# Substitutions in a minibinder against a Prevotellaceae four-helix bundle protein

Our starting design was a helical minibinder of 63 residues, and it had no dependable placement on its target, a four-helix bundle protein from Prevotellaceae. Every structure and outcome I describe was computed rather than measured.

The target: MELFYYRRLDVYRDAKQLAVNINEVLKSFPKEERYALTSQLQRASTSVMFNIAEGFGRYSSKERTHFLDIANGSLMEVSSQIELAEAYHYISTTQREEFDNQILSIVKQLAGLRKALLQSPNSSSLITK

The starting binder: SAEIYRQAFEAMVDQFRRYKEATGDSSGDEELESLEVRFENASNEEEKAKLVRLLDELMERNQ

In silico complex, binder last:
Amino acid sequence: MELFYYRRLDVYRDAKQLAVNINEVLKSFPKEERYALTSQLQRASTSVMFNIAEGFGRYSSKERTHFLDIANGSLMEVSSQIELAEAYHYISTTQREEFDNQILSIVKQLAGLRKALLQSPNSSSLITK
Amino acid sequence: SAEIYRQAFEAMVDQFRRYKEATGDSSGDEELESLEVRFENASNEEEKAKLVRLLDELMERNQ
């Protein structure tokens, strides 16, 4: 049993696995990228899982979804950076496609969580508030 | 899908319980248990979405 429930979320586990998989390919990037693409990918890929965790430390659904939106933005950064890594031949087309699949799965899960958390509690407000 | 609503609901319950532990406030415990039972018995996405909204309202009232 996980100590914190957010660790049991499918989207969190998948984001962690993405970060682990990214870290593995970064070991083969040229040293010239150490403070460039390597550093940028490390930051963006870990930011996905960290922002998911931070969202579930908040007490309002607006705050929770704010951090999920930040996580989604970090996913788009990762997507762009792995495309560049492929273009530089640091990863194969097969590796880039595998990352694309992982990213797409997380994007869909974030969208689903966002929808669930942003339920309009009183959209009609017939009495006005 | 329905599994996403369950994960959202359970994450919010965990967060509310941690808030209550941190503050020592037992307000809303009965309503929380009622919502959990109703969520367990819910048969469709619309009812599950409604229960997520009700839990959010409960949490708002107890901050």

Each variant was compared with the parent sequence, meaning the best design up to that point.

## Q7L+R53M

We began with binder Gln7 in helix 1 and Arg53 in helix 3, neither with assignable contacts. I'd call Q7L+R53M a predicted loser for binding the target. The more hydrophobic variant remained unplaced, so contacts offered no explanation.

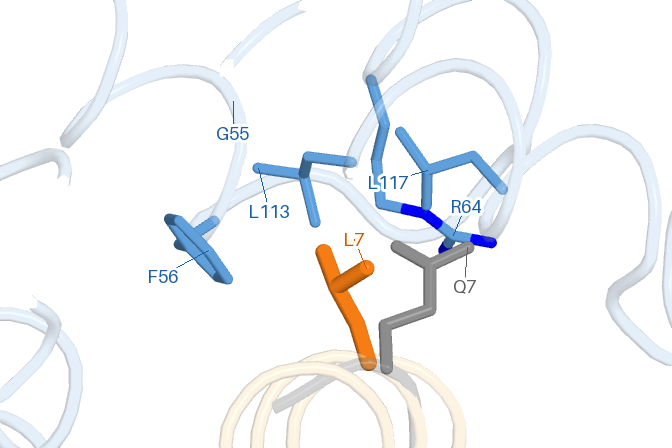
Q7L near target Phe56 and Leu113, with the old binder laid onto the new pose, the old side chain gray, the new one orange and target residues blue. Each close-up shows one of several predicted models, with close polar atoms joined by dashes; the discussion ignores those that don't recur across predictions.

## A11L+R18F

Binder Ala11 and Arg18, both in helix 1, also had no known partners. Within the binder, the A11L+R18F change decreased its predicted affinity for the target. Again, adding hydrophobic side chains produced no trustworthy placement.

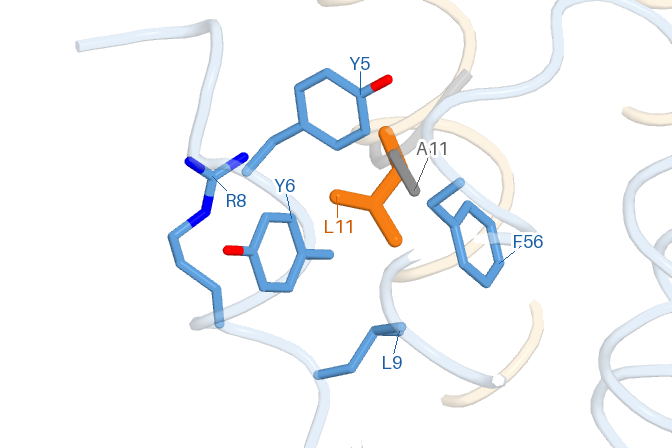
A11L near target Tyr5, Leu9 and Phe56.

## R53Q

Next, binder Arg53, its contacts still undefined, became an uncharged glutamine. For the R53Q variant, computed affinity relative to the parent sequence stayed about level. Gln53 rested against target Gln119, apparently to little benefit, and the starting design remained the parent sequence.

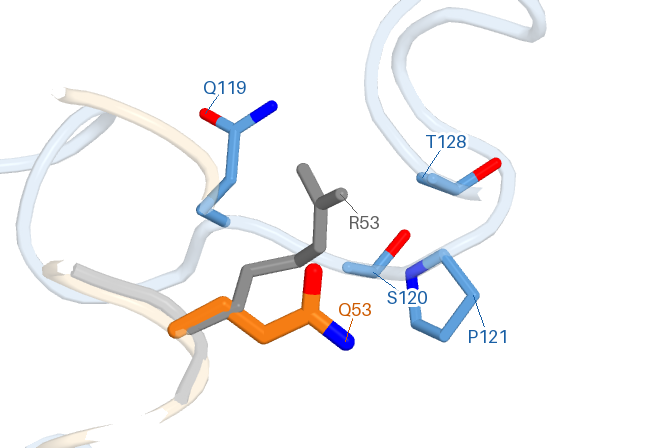
R53Q near target Gln119 and Ser120.

## Q15E+D56E

Glutamate replaced binder Gln15 in helix 1 and Asp56 in helix 3, neither yet located against the target. When Q15E+D56E was introduced, the modelled complex was weaker. Without a reliable arrangement, I could not say why.

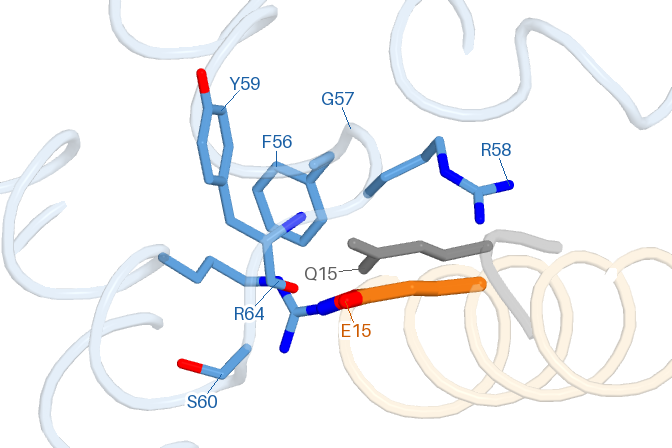
Q15E near target Phe56, Arg58 and Arg64.

## E40R

This substitution reversed the charge of binder Glu40, a helix 2 residue with no established partner. If I had to sum up the prediction for E40R in a word, it'd be better, and it was carried forward. The binder now had a definable interface, yet Arg40 made no consistent contact with the target, so the effect may have been indirect.

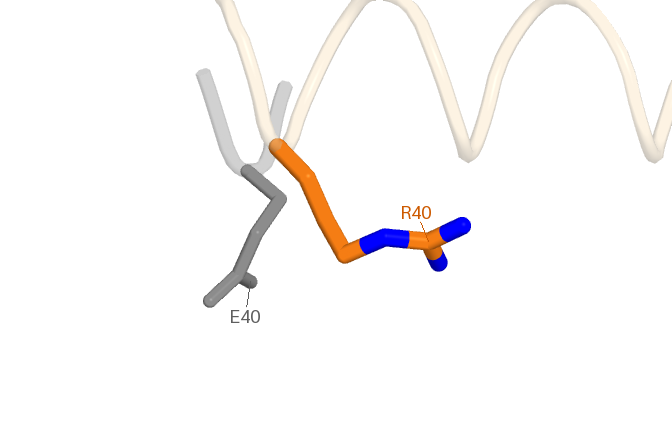
E40R, with no target residue close enough to draw.

## R53Q+E60Q

In binder helix 3, Arg53 lay against target Gln119, while Glu60 grazed target Ser60. With R53Q+E60Q, the binder's expected affinity rose, and both substitutions were kept. Gln53 only brushed target Gln119 and Ser120, but Gln60 settled against target Ser60. That closer fit may have helped, although E60Q was never tried alone.

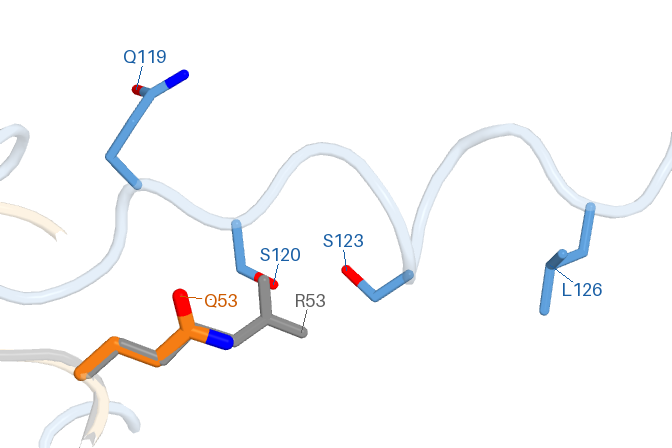
R53Q near target Gln119, Ser120 and Ser123.

## Q7W+Q15W

Here two binder glutamines became tryptophans. Gln7 had touched target Leu9 and hydrogen-bonded to the backbone and side chain of target Asp10. Gln15 had hydrogen-bonded to target Arg64 and the backbone of target Phe56 and Arg58.

I'd call Q7W+Q15W a heavy loser for predicted binding. The binder could no longer be placed reliably, perhaps because the bulky rings could not reproduce the amides' hydrogen bonds or fit their spaces.

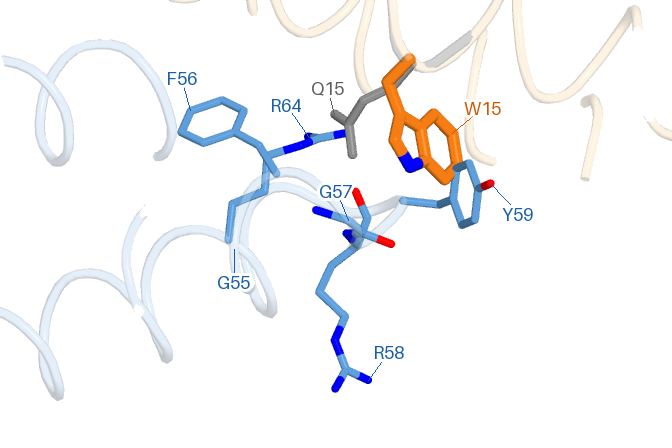
Q15W laid onto the earlier pose, near target Phe56, Arg58 and Arg64.

## Q7R+M59Q

This pair altered binder Gln7, the partner of target Asp10, and Met59 in helix 3, which skimmed target Tyr59 and Arg64. The Q7R+M59Q change sharply decreased the binder's computed affinity, leaving no credible placement. Arginine might seem a natural match for aspartate, but this site may have required glutamine's shorter reach and its ability to both donate and accept hydrogen bonds. M59Q could also have contributed.

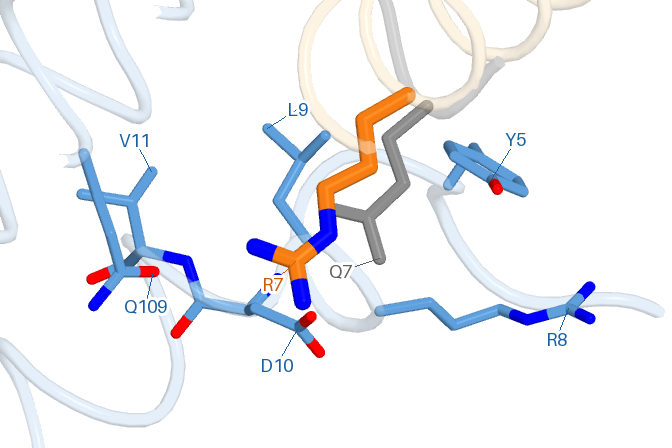
Q7R laid onto the earlier pose, near target Leu9 and Asp10.

## A11G+D14E

Binder Ala11 nestled against target Tyr5 and Phe56, and binder Asp14 touched that same tyrosine and hydrogen-bonded to its backbone. For the A11G+D14E variant, predicted affinity fell far below that of the parent sequence. Its position became uncertain. Glycine removed a methyl group and may have loosened helix 1, while the longer glutamate may have overshot the backbone.

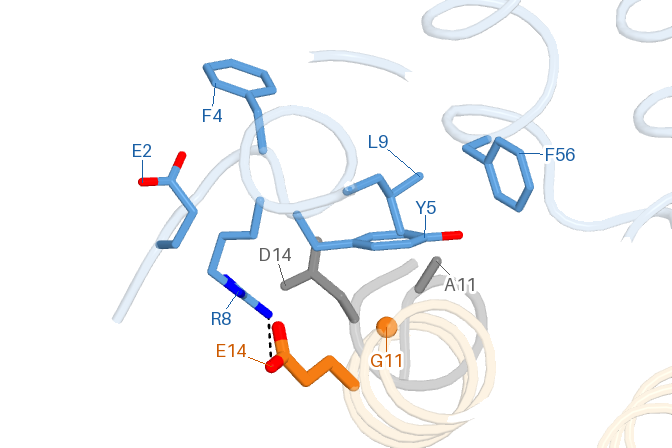
A11G and D14E near target Tyr5 and Phe56.

## E10F

Binder Glu10, in helix 1, also leaned on target Tyr5. When E10F was introduced, the modelled complex was essentially no different in strength. Phe10 met the same tyrosine, apparently trading one adequate contact for another, and the substitution was not kept.

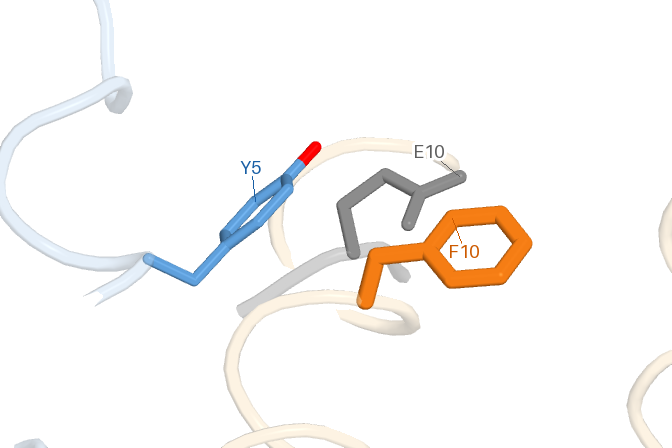
E10F beside target Tyr5.

## Q15F+R18K

Phenylalanine replaced binder Gln15, with its hydrogen bonds to target Phe56, Arg58 and Arg64, and lysine replaced binder Arg18, which lay on target Phe4. In a word, the prediction for Q15F+R18K was better, and this became the parent sequence.

Phe15 covered target Gly57 and Tyr59. Lys18 lay along target Leu3 and Phe4 and hydrogen-bonded to the Leu3 backbone, while binder Met59 closed onto target Arg64. Together, these contacts probably outweighed the lost hydrogen bonds, though neither substitution could claim the credit alone.

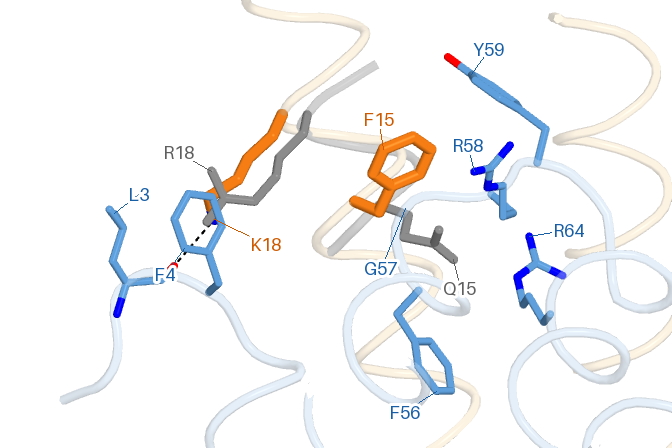
Q15F and R18K near target Leu3, Phe4, Gly57 and Tyr59.

## E10F+Y19K

Along binder helix 1, Glu10 touched target Tyr5 and Tyr19 touched target Tyr59. With E10F+Y19K, computed affinity rose, and both substitutions were carried forward. The new side chains kept those partners, and binder Phe15 now also reached target Arg58. Since E10F alone had been neutral in an earlier parent sequence, I suspected Lys19 or the combination.

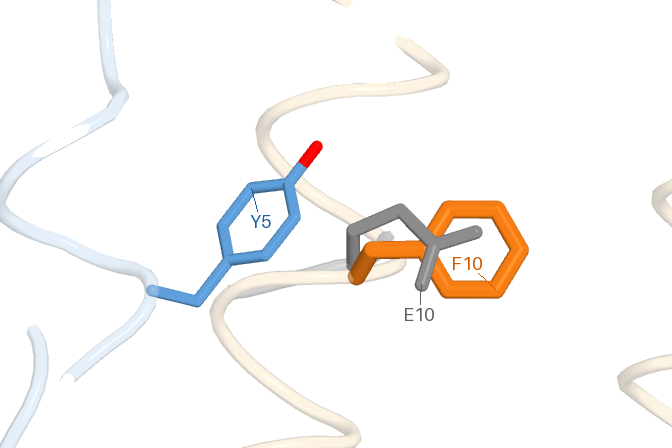
E10F next to target Tyr5.

## A11R+F15G

Binder Ala11, against target Tyr5 and Phe56, became arginine, and binder Phe15, spread over target Gly57 to Tyr59, became glycine. I'd call A11R+F15G a predicted loser by a wide margin. No dependable arrangement survived. Arginine plausibly crowded a snug site, while glycine stripped away an aromatic contact surface.

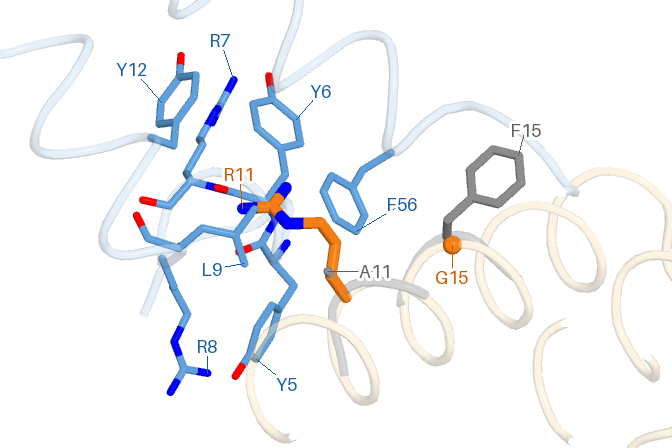
A11R and F15G laid onto the earlier pose, near target Tyr5, Leu9 and Phe56.

## F15Q+F16I

This pair exchanged neighbouring binder rings: Phe15, on target Gly57 to Tyr59, and Phe16, on target Tyr59. The F15Q+F16I change greatly decreased the binder's expected affinity.

Gln15 recovered its earlier hydrogen bonds and touched target Phe56 and Tyr59, but Ile16 found no lasting partner, and binder Lys18 lost its packing against target Leu3. New contacts from binder Met12, Asp56 and Gln63 did not compensate. I inferred that aromatic packing on the target's Tyr59 loop mattered, without knowing which ring mattered more.

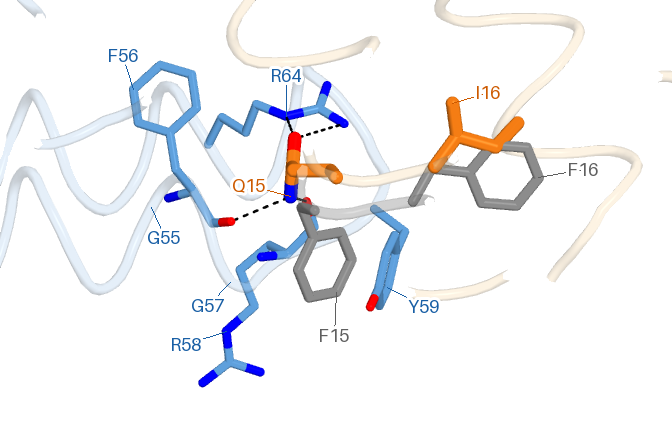
F15Q and F16I near target Phe56, Arg58, Tyr59 and Arg64.

## L54A

Binder Leu54, in helix 3, had no persistent contact with the target. For the L54A variant, predicted affinity stayed roughly level, and the parent sequence was retained. Ala54 had no regular partner either, consistent with a position outside the interface.

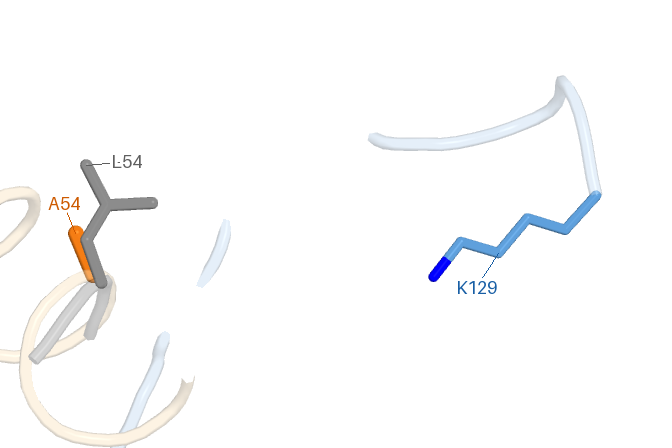
L54A with target Lys129.

## K18I+Q63A

Binder Lys18 engaged target Leu3 and Phe4, and the binder's terminal Gln63 rested on target Tyr59. When K18I+Q63A was introduced, the modelled complex was weaker. Ala63 still reached the tyrosine and Ile18 the phenylalanine, but the packing and backbone hydrogen bond to target Leu3 were gone. Losing lysine's reach and amino group was the likely cost.

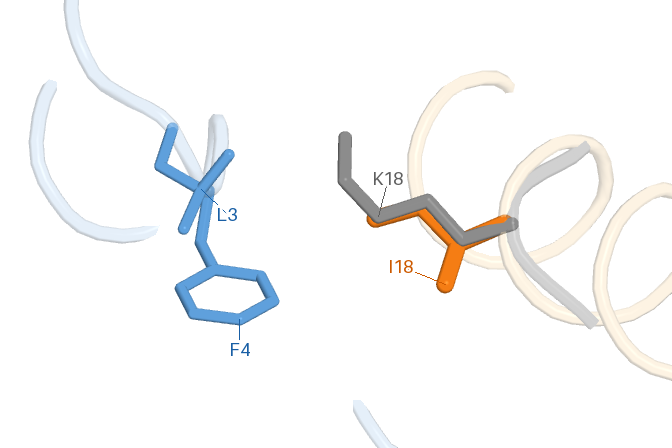
K18I near target Leu3 and Phe4.

## A49D+M59E

Acidic residues replaced binder Ala49, which sat against target Gln119, and binder Met59, which lay on target Tyr59 and Arg64. My summary of the prediction for A49D+M59E would be much worse. The binder lost its defined placement. Even with an arginine nearby, carboxylates may have been too costly to pull out of water at these helix 3 packing sites.

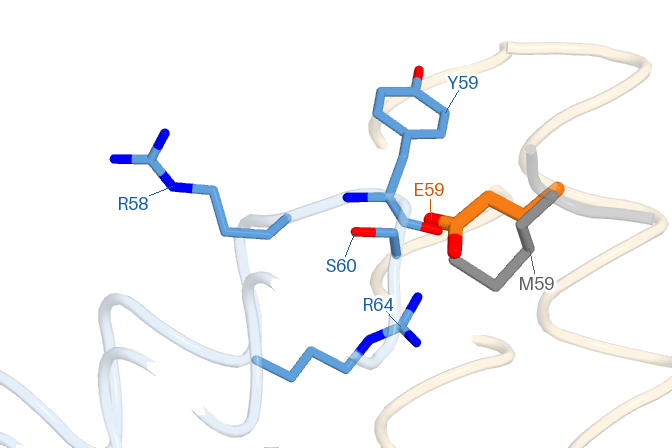
M59E laid onto the earlier pose, near target Tyr59 and Arg64.

## Q7R+D14E

This pair lengthened binder Gln7 and Asp14, which hydrogen-bonded to the target backbone at Asp10 and Tyr5, respectively. With Q7R+D14E, computed affinity fell steeply, and no reliable placement remained. Each substitution had appeared in another large loss, suggesting that these bonds depended on side-chain length, though neither was tested alone.

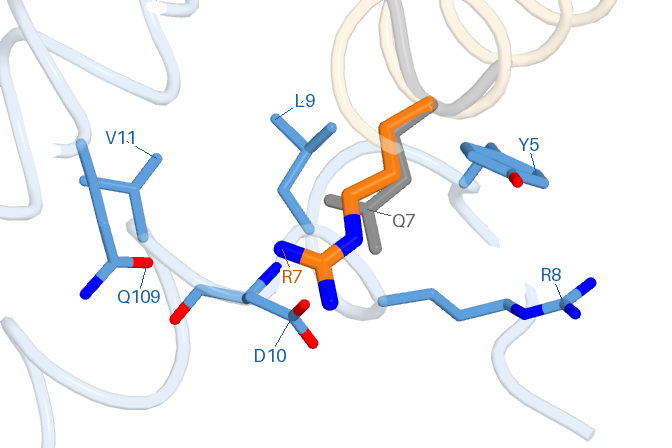
Q7R laid onto the earlier pose, near target Tyr5, Leu9 and Asp10.

## The design with E10F+Q15F+R18K+Y19K+E40R+R53Q+E60Q

The best design overall emerged from the E10F+Y19K step. It was predicted to bind far better than the start, with a well-defined interface built on helices 1 and 3.

Its sequence: SAEIYRQAFFAMVDFFRKKKEATGDSSGDEELESLEVRFRNASNEEEKAKLVQLLDELMQRNQ

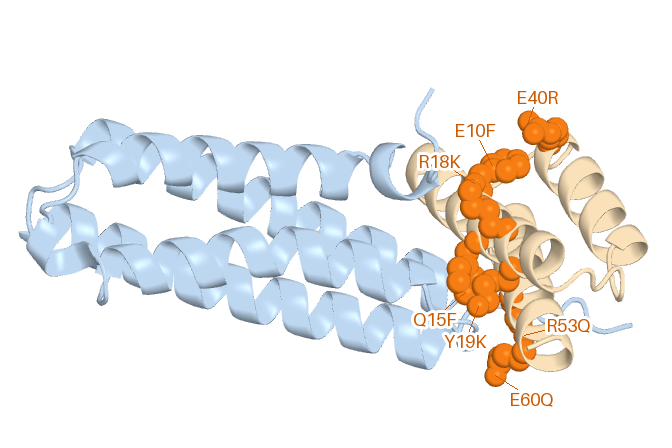
The whole final complex, with the target pale blue, the binder pale orange and side chains that differ from the start as orange spheres.

So what did this target want? Along binder helix 1, the predictions favored polar side chains sized to reach the target backbone: Gln7 at target Asp10, Asp14 at target Tyr5 and Lys18 at target Leu3. They also favored a small Ala11 against target Tyr5 and Phe56, and aromatic Phe15 and Phe16, with Lys19 alongside, at the target's Tyr59 loop.

On binder helix 3, they favored uncharged packing from Ala49, Met59 and Gln60, while binder Asp56 formed a salt bridge with target Arg64. Binder Arg40 helped for reasons the contacts did not reveal.

Most of the evidence came from paired substitutions, so advice on single positions is tentative. Still, the predictions argued against larger residues at binder positions 7 and 14, glycine or bulk at 11, removing the rings at 15 and 16, purely hydrophobic residues at 18, and acids at 49 and 59.